The target was ribosomal protein S6 from Prymnesiophyceae, possibly a single domain of it: MERDLELYEILYLVDPNFSEKELDAKINFYRDFLTQLGSQVMLQNRGKRNLSYSIKGFENATYIQMLYVGNQKLVKNLNLALGRDNTILRHLTTKIRNPPQNIY

The starting binder was a nanobody, numbered sequentially along its chain: QVQLQESGGGLVQAGDSLRLSCTTSGSIFIILESGWFRQAPGEEREFGASIDIKGDTNYADSVKGRFTISRDNAKNTVYLQMNSLKAEDTAVYYCAALVATMTRGIRYYKYWGQGTQVTVSS

All structures and outcomes below came from prediction, and none was measured in an experiment.

The first variant carried Ile28Ser in the binder's CDR1, where isoleucine had packed against target Met42. It ranked higher than the starting design and became the template. Serine only grazed Met42, so a large hydrophobic side chain was apparently unnecessary here, although the contacts did not explain the gain.

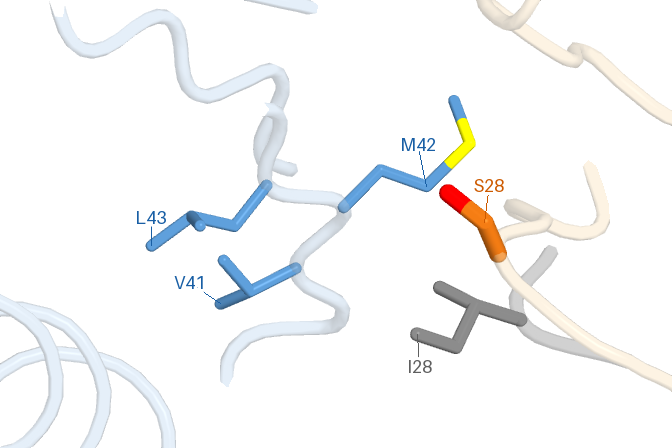
Ile28Ser beside target Val41, Met42 and Leu43, with the old side chain gray, the new one orange and target residues blue. In every panel, a dashed line is a polar contact in that particular model; only those that persist from model to model count as bonds in the text.

Thr101Met changed a CDR3 residue that had only brushed target Met42. The change was predicted to be neutral and was not kept. Binder Ser28 now packed against Met42, but the new methionine remained marginal, suggesting that its extra length found little to fill.

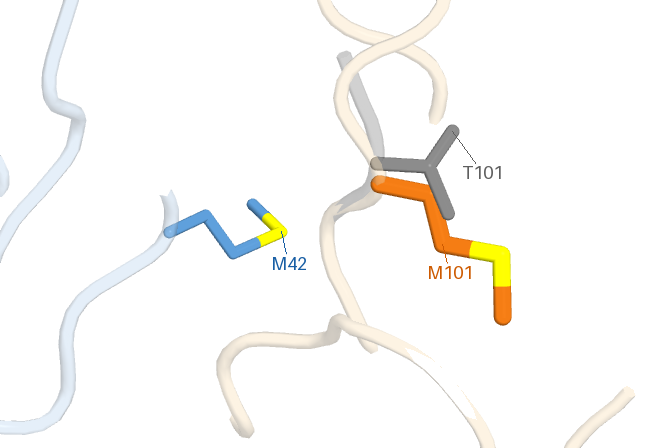
Thr101Met beside target Met42.

Met102Gln replaced the neighboring CDR3 methionine, which lay across target Met42, Leu43, Gln44, Gln65 and Leu67. This variant ranked far lower, and no reliable binding pose emerged. Glutamine is similar in length to methionine, so its polar amide was probably ill suited to this partly hydrophobic strand surface.

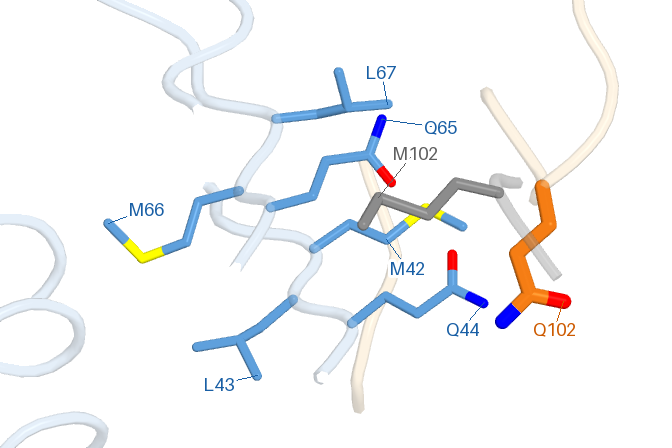
Met102Gln with target Met42, Leu43, Gln44, Gln65, Met66 and Leu67.

In CDR2, Lys54Arg replaced a lysine that made only glancing contact with target Glu2, Leu5 and Glu6 in the template. The change was predicted to be beneficial and was carried forward. Arginine packed against target Glu2, Arg3 and Leu5. Its broad guanidinium group may have engaged this largely acidic N-terminal segment more fully while preserving the positive charge.

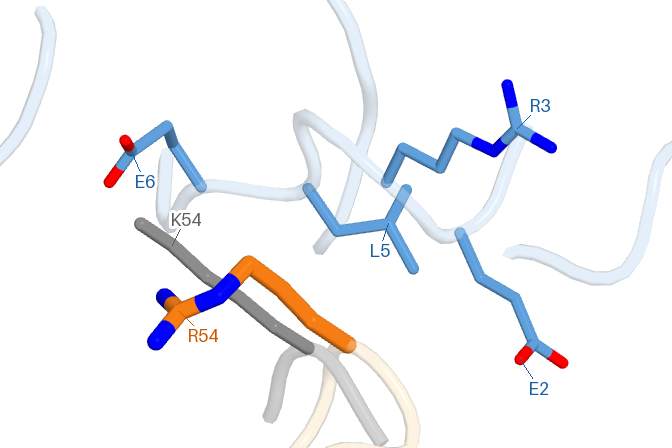
Lys54Arg with target Glu2, Arg3, Leu5 and Glu6.

Ile30Val shortened a CDR1 side chain that touched target Leu7, Gln40, Val41, Met42, Leu67 and Tyr68. The variant ranked lower and was set aside. Valine retained Gln40, Met42 and Leu67 but lost the others, and binder Arg54 left target Glu2. In this template, removing a methyl group probably loosened the packing.

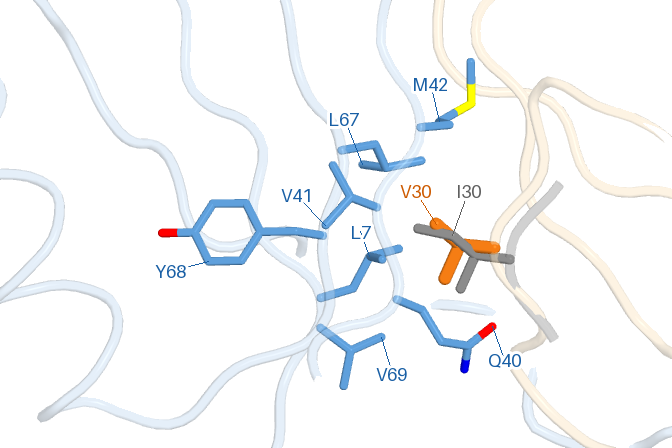
Ile30Val with target Leu7, Gln40, Val41, Met42, Leu67, Tyr68 and Val69.

Leu32Gln, also in CDR1, altered a residue that rested on target Leu7. The prediction was strongly deleterious, and the variant could not be placed on the target with confidence. A polar amide against leucine would carry a desolvation cost, which suggested that this small hydrophobic contact mattered considerably.

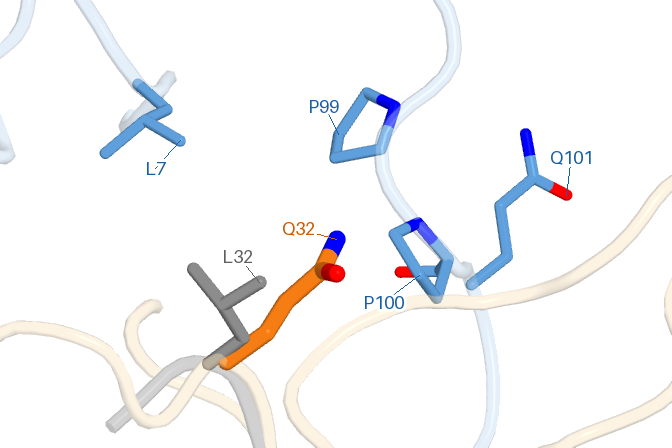
Leu32Gln, superimposed on the template's pose, with target Leu7, Pro99, Pro100 and Gln101.

The next variant combined Ile53Phe in CDR2 with Met102Phe in CDR3. Ile53 had touched target Glu6 and Val69, and Met102 had covered target Met42, Leu43, Gln44 and Gln65. The pair ranked higher and became the template. Both phenylalanines kept those contacts, and Phe53 also reached target Pro99. Elsewhere, binder Ser28 formed a hydrogen bond to the backbone of target Leu43, and binder Asn73 and Ala100 met target Gln40 and Met42, respectively, while Arg54 and Tyr108 lost some packing. The rings plausibly covered the surface better, but this comparison could not apportion the gain.

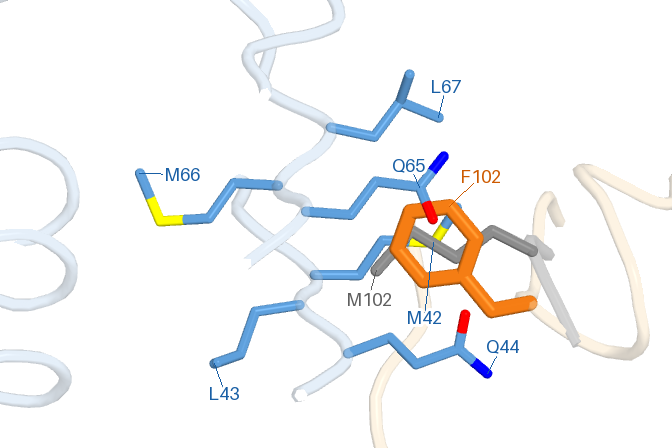
Met102Phe with target Met42, Leu43, Gln44, Gln65, Met66 and Leu67.

Ile30Val was then combined with the CDR3 changes Leu98Ile and Tyr109Lys. Ile30 had packed against target Leu7, Gln40, Val41, Met42, Leu67 and Tyr68, Leu98 had touched target Pro100, and Tyr109 had no stable contact. Together the changes were predicted to be beneficial, and all three entered the template. Val30 retained Gln40, Val41 and Met42, Ile98 added target Gln101 and Ile103, and Lys109 stayed clear of the interface. Binder Phe102 gained target Leu67, and binder Arg104 made a backbone hydrogen bond to target Arg46. These gains may have offset the smaller valine, although no single change could be credited.

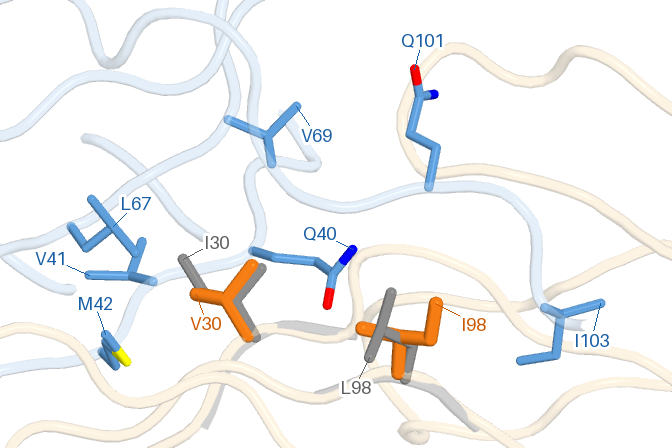
Ile30Val and Leu98Ile with target Gln40, Val41, Met42, Leu67, Val69, Gln101 and Ile103.

Ile106Lys placed a charge in CDR3 where isoleucine had packed against target Leu67. It ranked lower and was dropped. Lysine made no persistent contact, and binder Asn73, Ala100 and Thr103 lost theirs, including Thr103's backbone hydrogen bond to target Gln44. A new salt bridge from binder Arg107 to target Glu9 apparently did not compensate for the lost hydrophobic support.

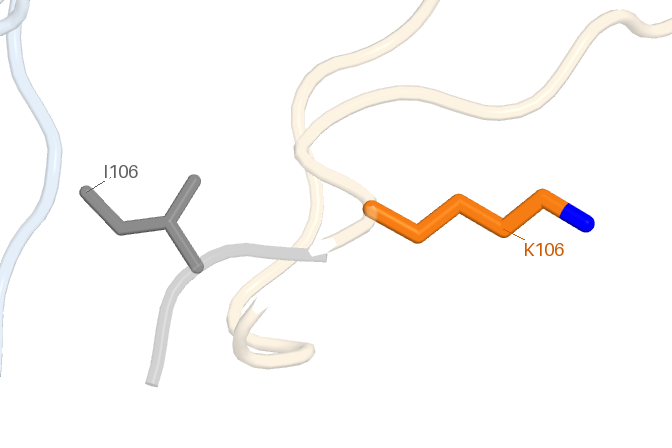
Ile106Lys, with the template superimposed on the variant's pose and no target residue near enough to draw.

Asp52Ser changed a CDR2 aspartate that was hydrogen-bonded to target Gln101. The ranking was essentially unchanged, and the template stood. Serine had no lasting contact with the target, implying that the hydrogen bond contributed little, perhaps because water could replace it.

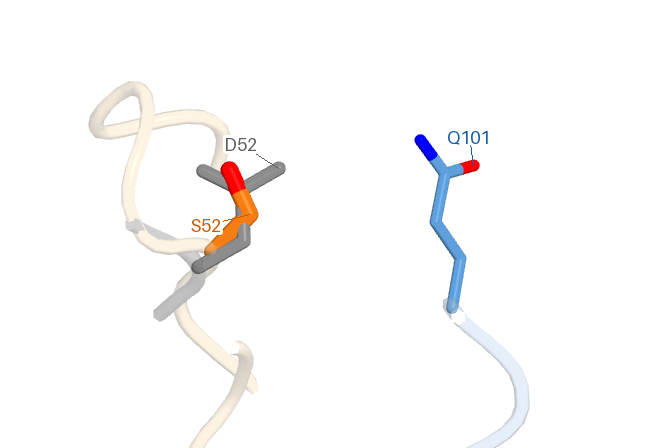
Asp52Ser beside target Gln101.

Ile98Leu and Ile106Pro were introduced together in CDR3. Ile98 had packed against target Pro100, Gln101 and Ile103, and Ile106 against target Leu67. The combination was predicted to be deleterious and was not retained. Leu98 kept only Ile103, and Pro106 made no stable contact. The surrounding contacts shifted just as they had with Ile106Lys, consistent with Ile106 positioning the loop, although either change could have contributed.

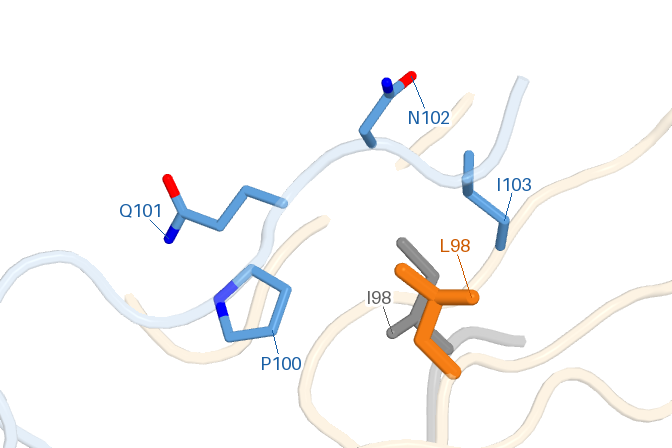
Ile98Leu with target Pro100, Gln101, Asn102 and Ile103.

Phe102Met restored the original residue where the ring spanned target Met42, Leu43, Gln44, Gln65, Met66 and Leu67. This variant ranked below the template. Methionine kept all but Leu67, while binder Ala100 left target Met42 and binder Thr103 lost its hydrogen bond to target Gln44. Although binder Asp56 gained a salt bridge to target Arg3, the rigid ring appeared to seat CDR3 better than the flexible methionine.

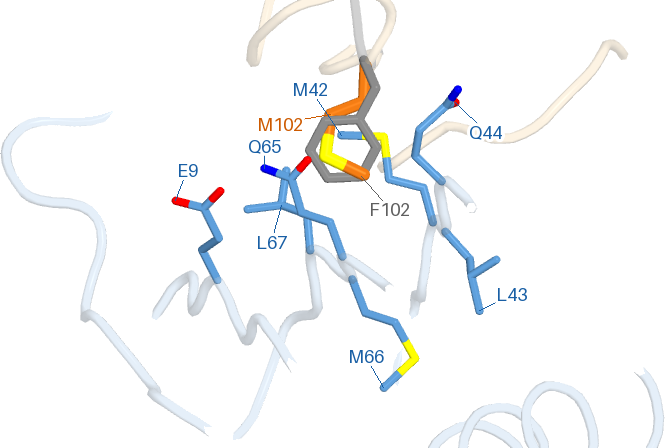
Phe102Met with target Glu9, Met42, Leu43, Gln44, Gln65, Met66 and Leu67.

Another variant joined Ser28Arg and Phe29Thr in CDR1 with Thr101Gly in CDR3. Ser28 had packed against target Met42 and hydrogen-bonded to the backbone of target Leu43. Phe29 had grazed target Val41 and Met42, and Thr101 only Met42. The set ranked lower and was discarded. Arg28 lost the serine's contacts and lay against the like-charged target Arg31, while Thr29 and Gly101 remained peripheral. The backbone hydrogen bonds from CDR3 to target Gln44 and Arg46 also disappeared. Charge repulsion and a more flexible CDR3 were both possible causes.

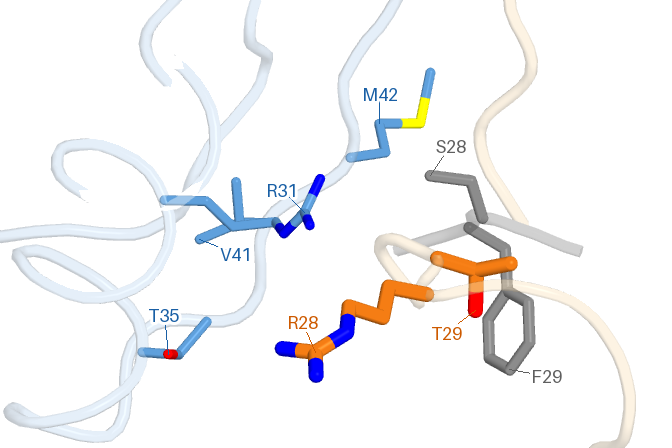
Ser28Arg and Phe29Thr, with the template superimposed on the variant's pose, near target Arg31, Thr35, Val41 and Met42.

Phe53Ser removed the CDR2 ring that contacted target Glu6, Val69 and Pro99. The predicted effect was strongly deleterious. Serine still touched Val69 and formed a hydrogen bond to target Gln101, but it lost Glu6 and Pro99, and binder Thr103 again lost its bond to target Gln44. A small polar group evidently could not substitute for hydrophobic bulk here.

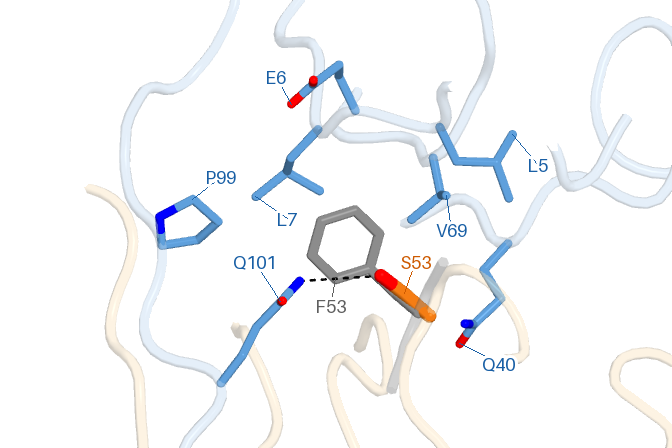
Phe53Ser with target Leu5, Glu6, Leu7, Gln40, Val69, Pro99 and Gln101.

Val30Ile was paired with Phe102Met. Val30 had packed against target Gln40, Val41 and Met42, and Phe102 against target Met42 to Gln44 and Gln65 to Leu67. The variant ranked far lower and yielded no dependable pose. The drop exceeded that for Phe102Met alone, suggesting that isoleucine no longer suited position 30. Earlier templates had accommodated both residues, so the preference probably depended on the surrounding sequence.

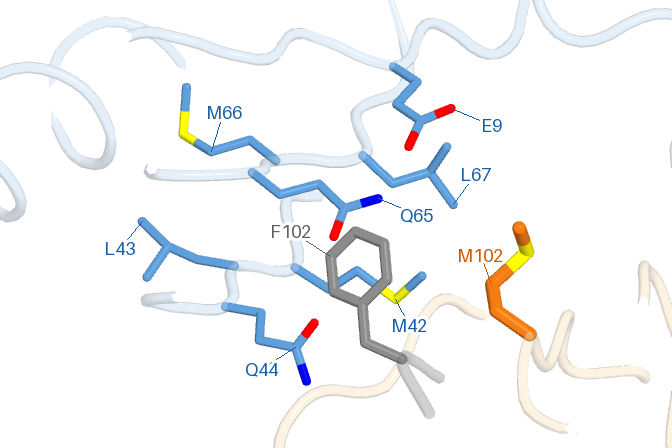
Phe102Met, superimposed on the template's pose, with target Glu9, Met42, Leu43, Gln44, Gln65, Met66 and Leu67.

Ile98Leu, Phe102Met and Tyr108Phe were combined in CDR3. Ile98 had touched target Pro100, Gln101 and Ile103, Phe102 the same strand surface as before, and Tyr108 target Pro100. These changes were jointly predicted to be deleterious. Leu98 retained only Pro100, and Met102 lost target Met66 and Leu67 while gaining a backbone hydrogen bond to target Arg46. Phe108 added target Leu7, but binder Leu32 lost it, and Ser28 lost its hydrogen bond. Reduced packing was a plausible cause, and the effect of Tyr108Phe could not be separated.

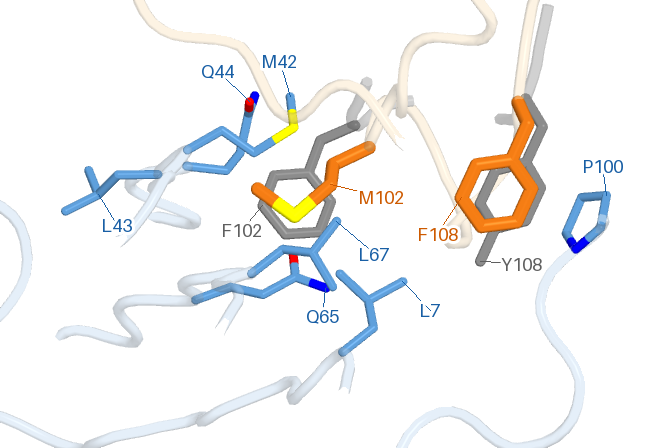
Phe102Met and Tyr108Phe with target Leu7, Met42, Leu43, Gln44, Gln65, Leu67 and Pro100.

The best design was therefore the template carrying Ile28Ser, Ile30Val, Ile53Phe, Lys54Arg, Leu98Ile, Met102Phe and Tyr109Lys. It ranked far higher than the starting design and had a confidently predicted interface. Its sequence was: QVQLQESGGGLVQAGDSLRLSCTTSGSSFVILESGWFRQAPGEEREFGASIDFRGDTNYADSVKGRFTISRDNAKNTVYLQMNSLKAEDTAVYYCAAIVATFTRGIRYKKYWGQGTQVTVSS

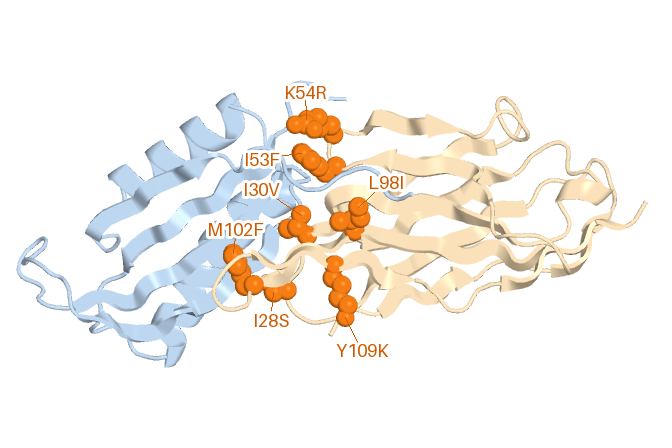
The final complex, with the target pale blue, the binder pale orange and side chains that differ from the start as orange spheres.

Overall, the predictions favored hydrophobic coverage of the target's strands: phenylalanine at binder position 102 over Met42 to Gln44 and Gln65 to Leu67, a bulky nonpolar residue at 53 against Val69 and Pro99, leucine at 32 against Leu7, and isoleucine at 106 against Leu67. Position 30 suited a branched aliphatic residue whose best size depended on context. At the edges, the predictions favored serine at 28 and arginine at 54, which ultimately formed a salt bridge with target Glu6.

The target's C-terminal tail, Pro100 to Tyr104, was held by binder Glu33, Phe37, Phe47, Ala96, Ile98, Tyr108 and Lys110. Of these, only 98 and 108 were varied, always alongside other changes, and Ile98 made broader contact than leucine. Positions 52 and 101 tolerated the single changes tried. The predictions argued against polar or charged side chains at 32, 53, 102 and 106 and, less certainly, against proline at 106 or a positive charge near target Arg31.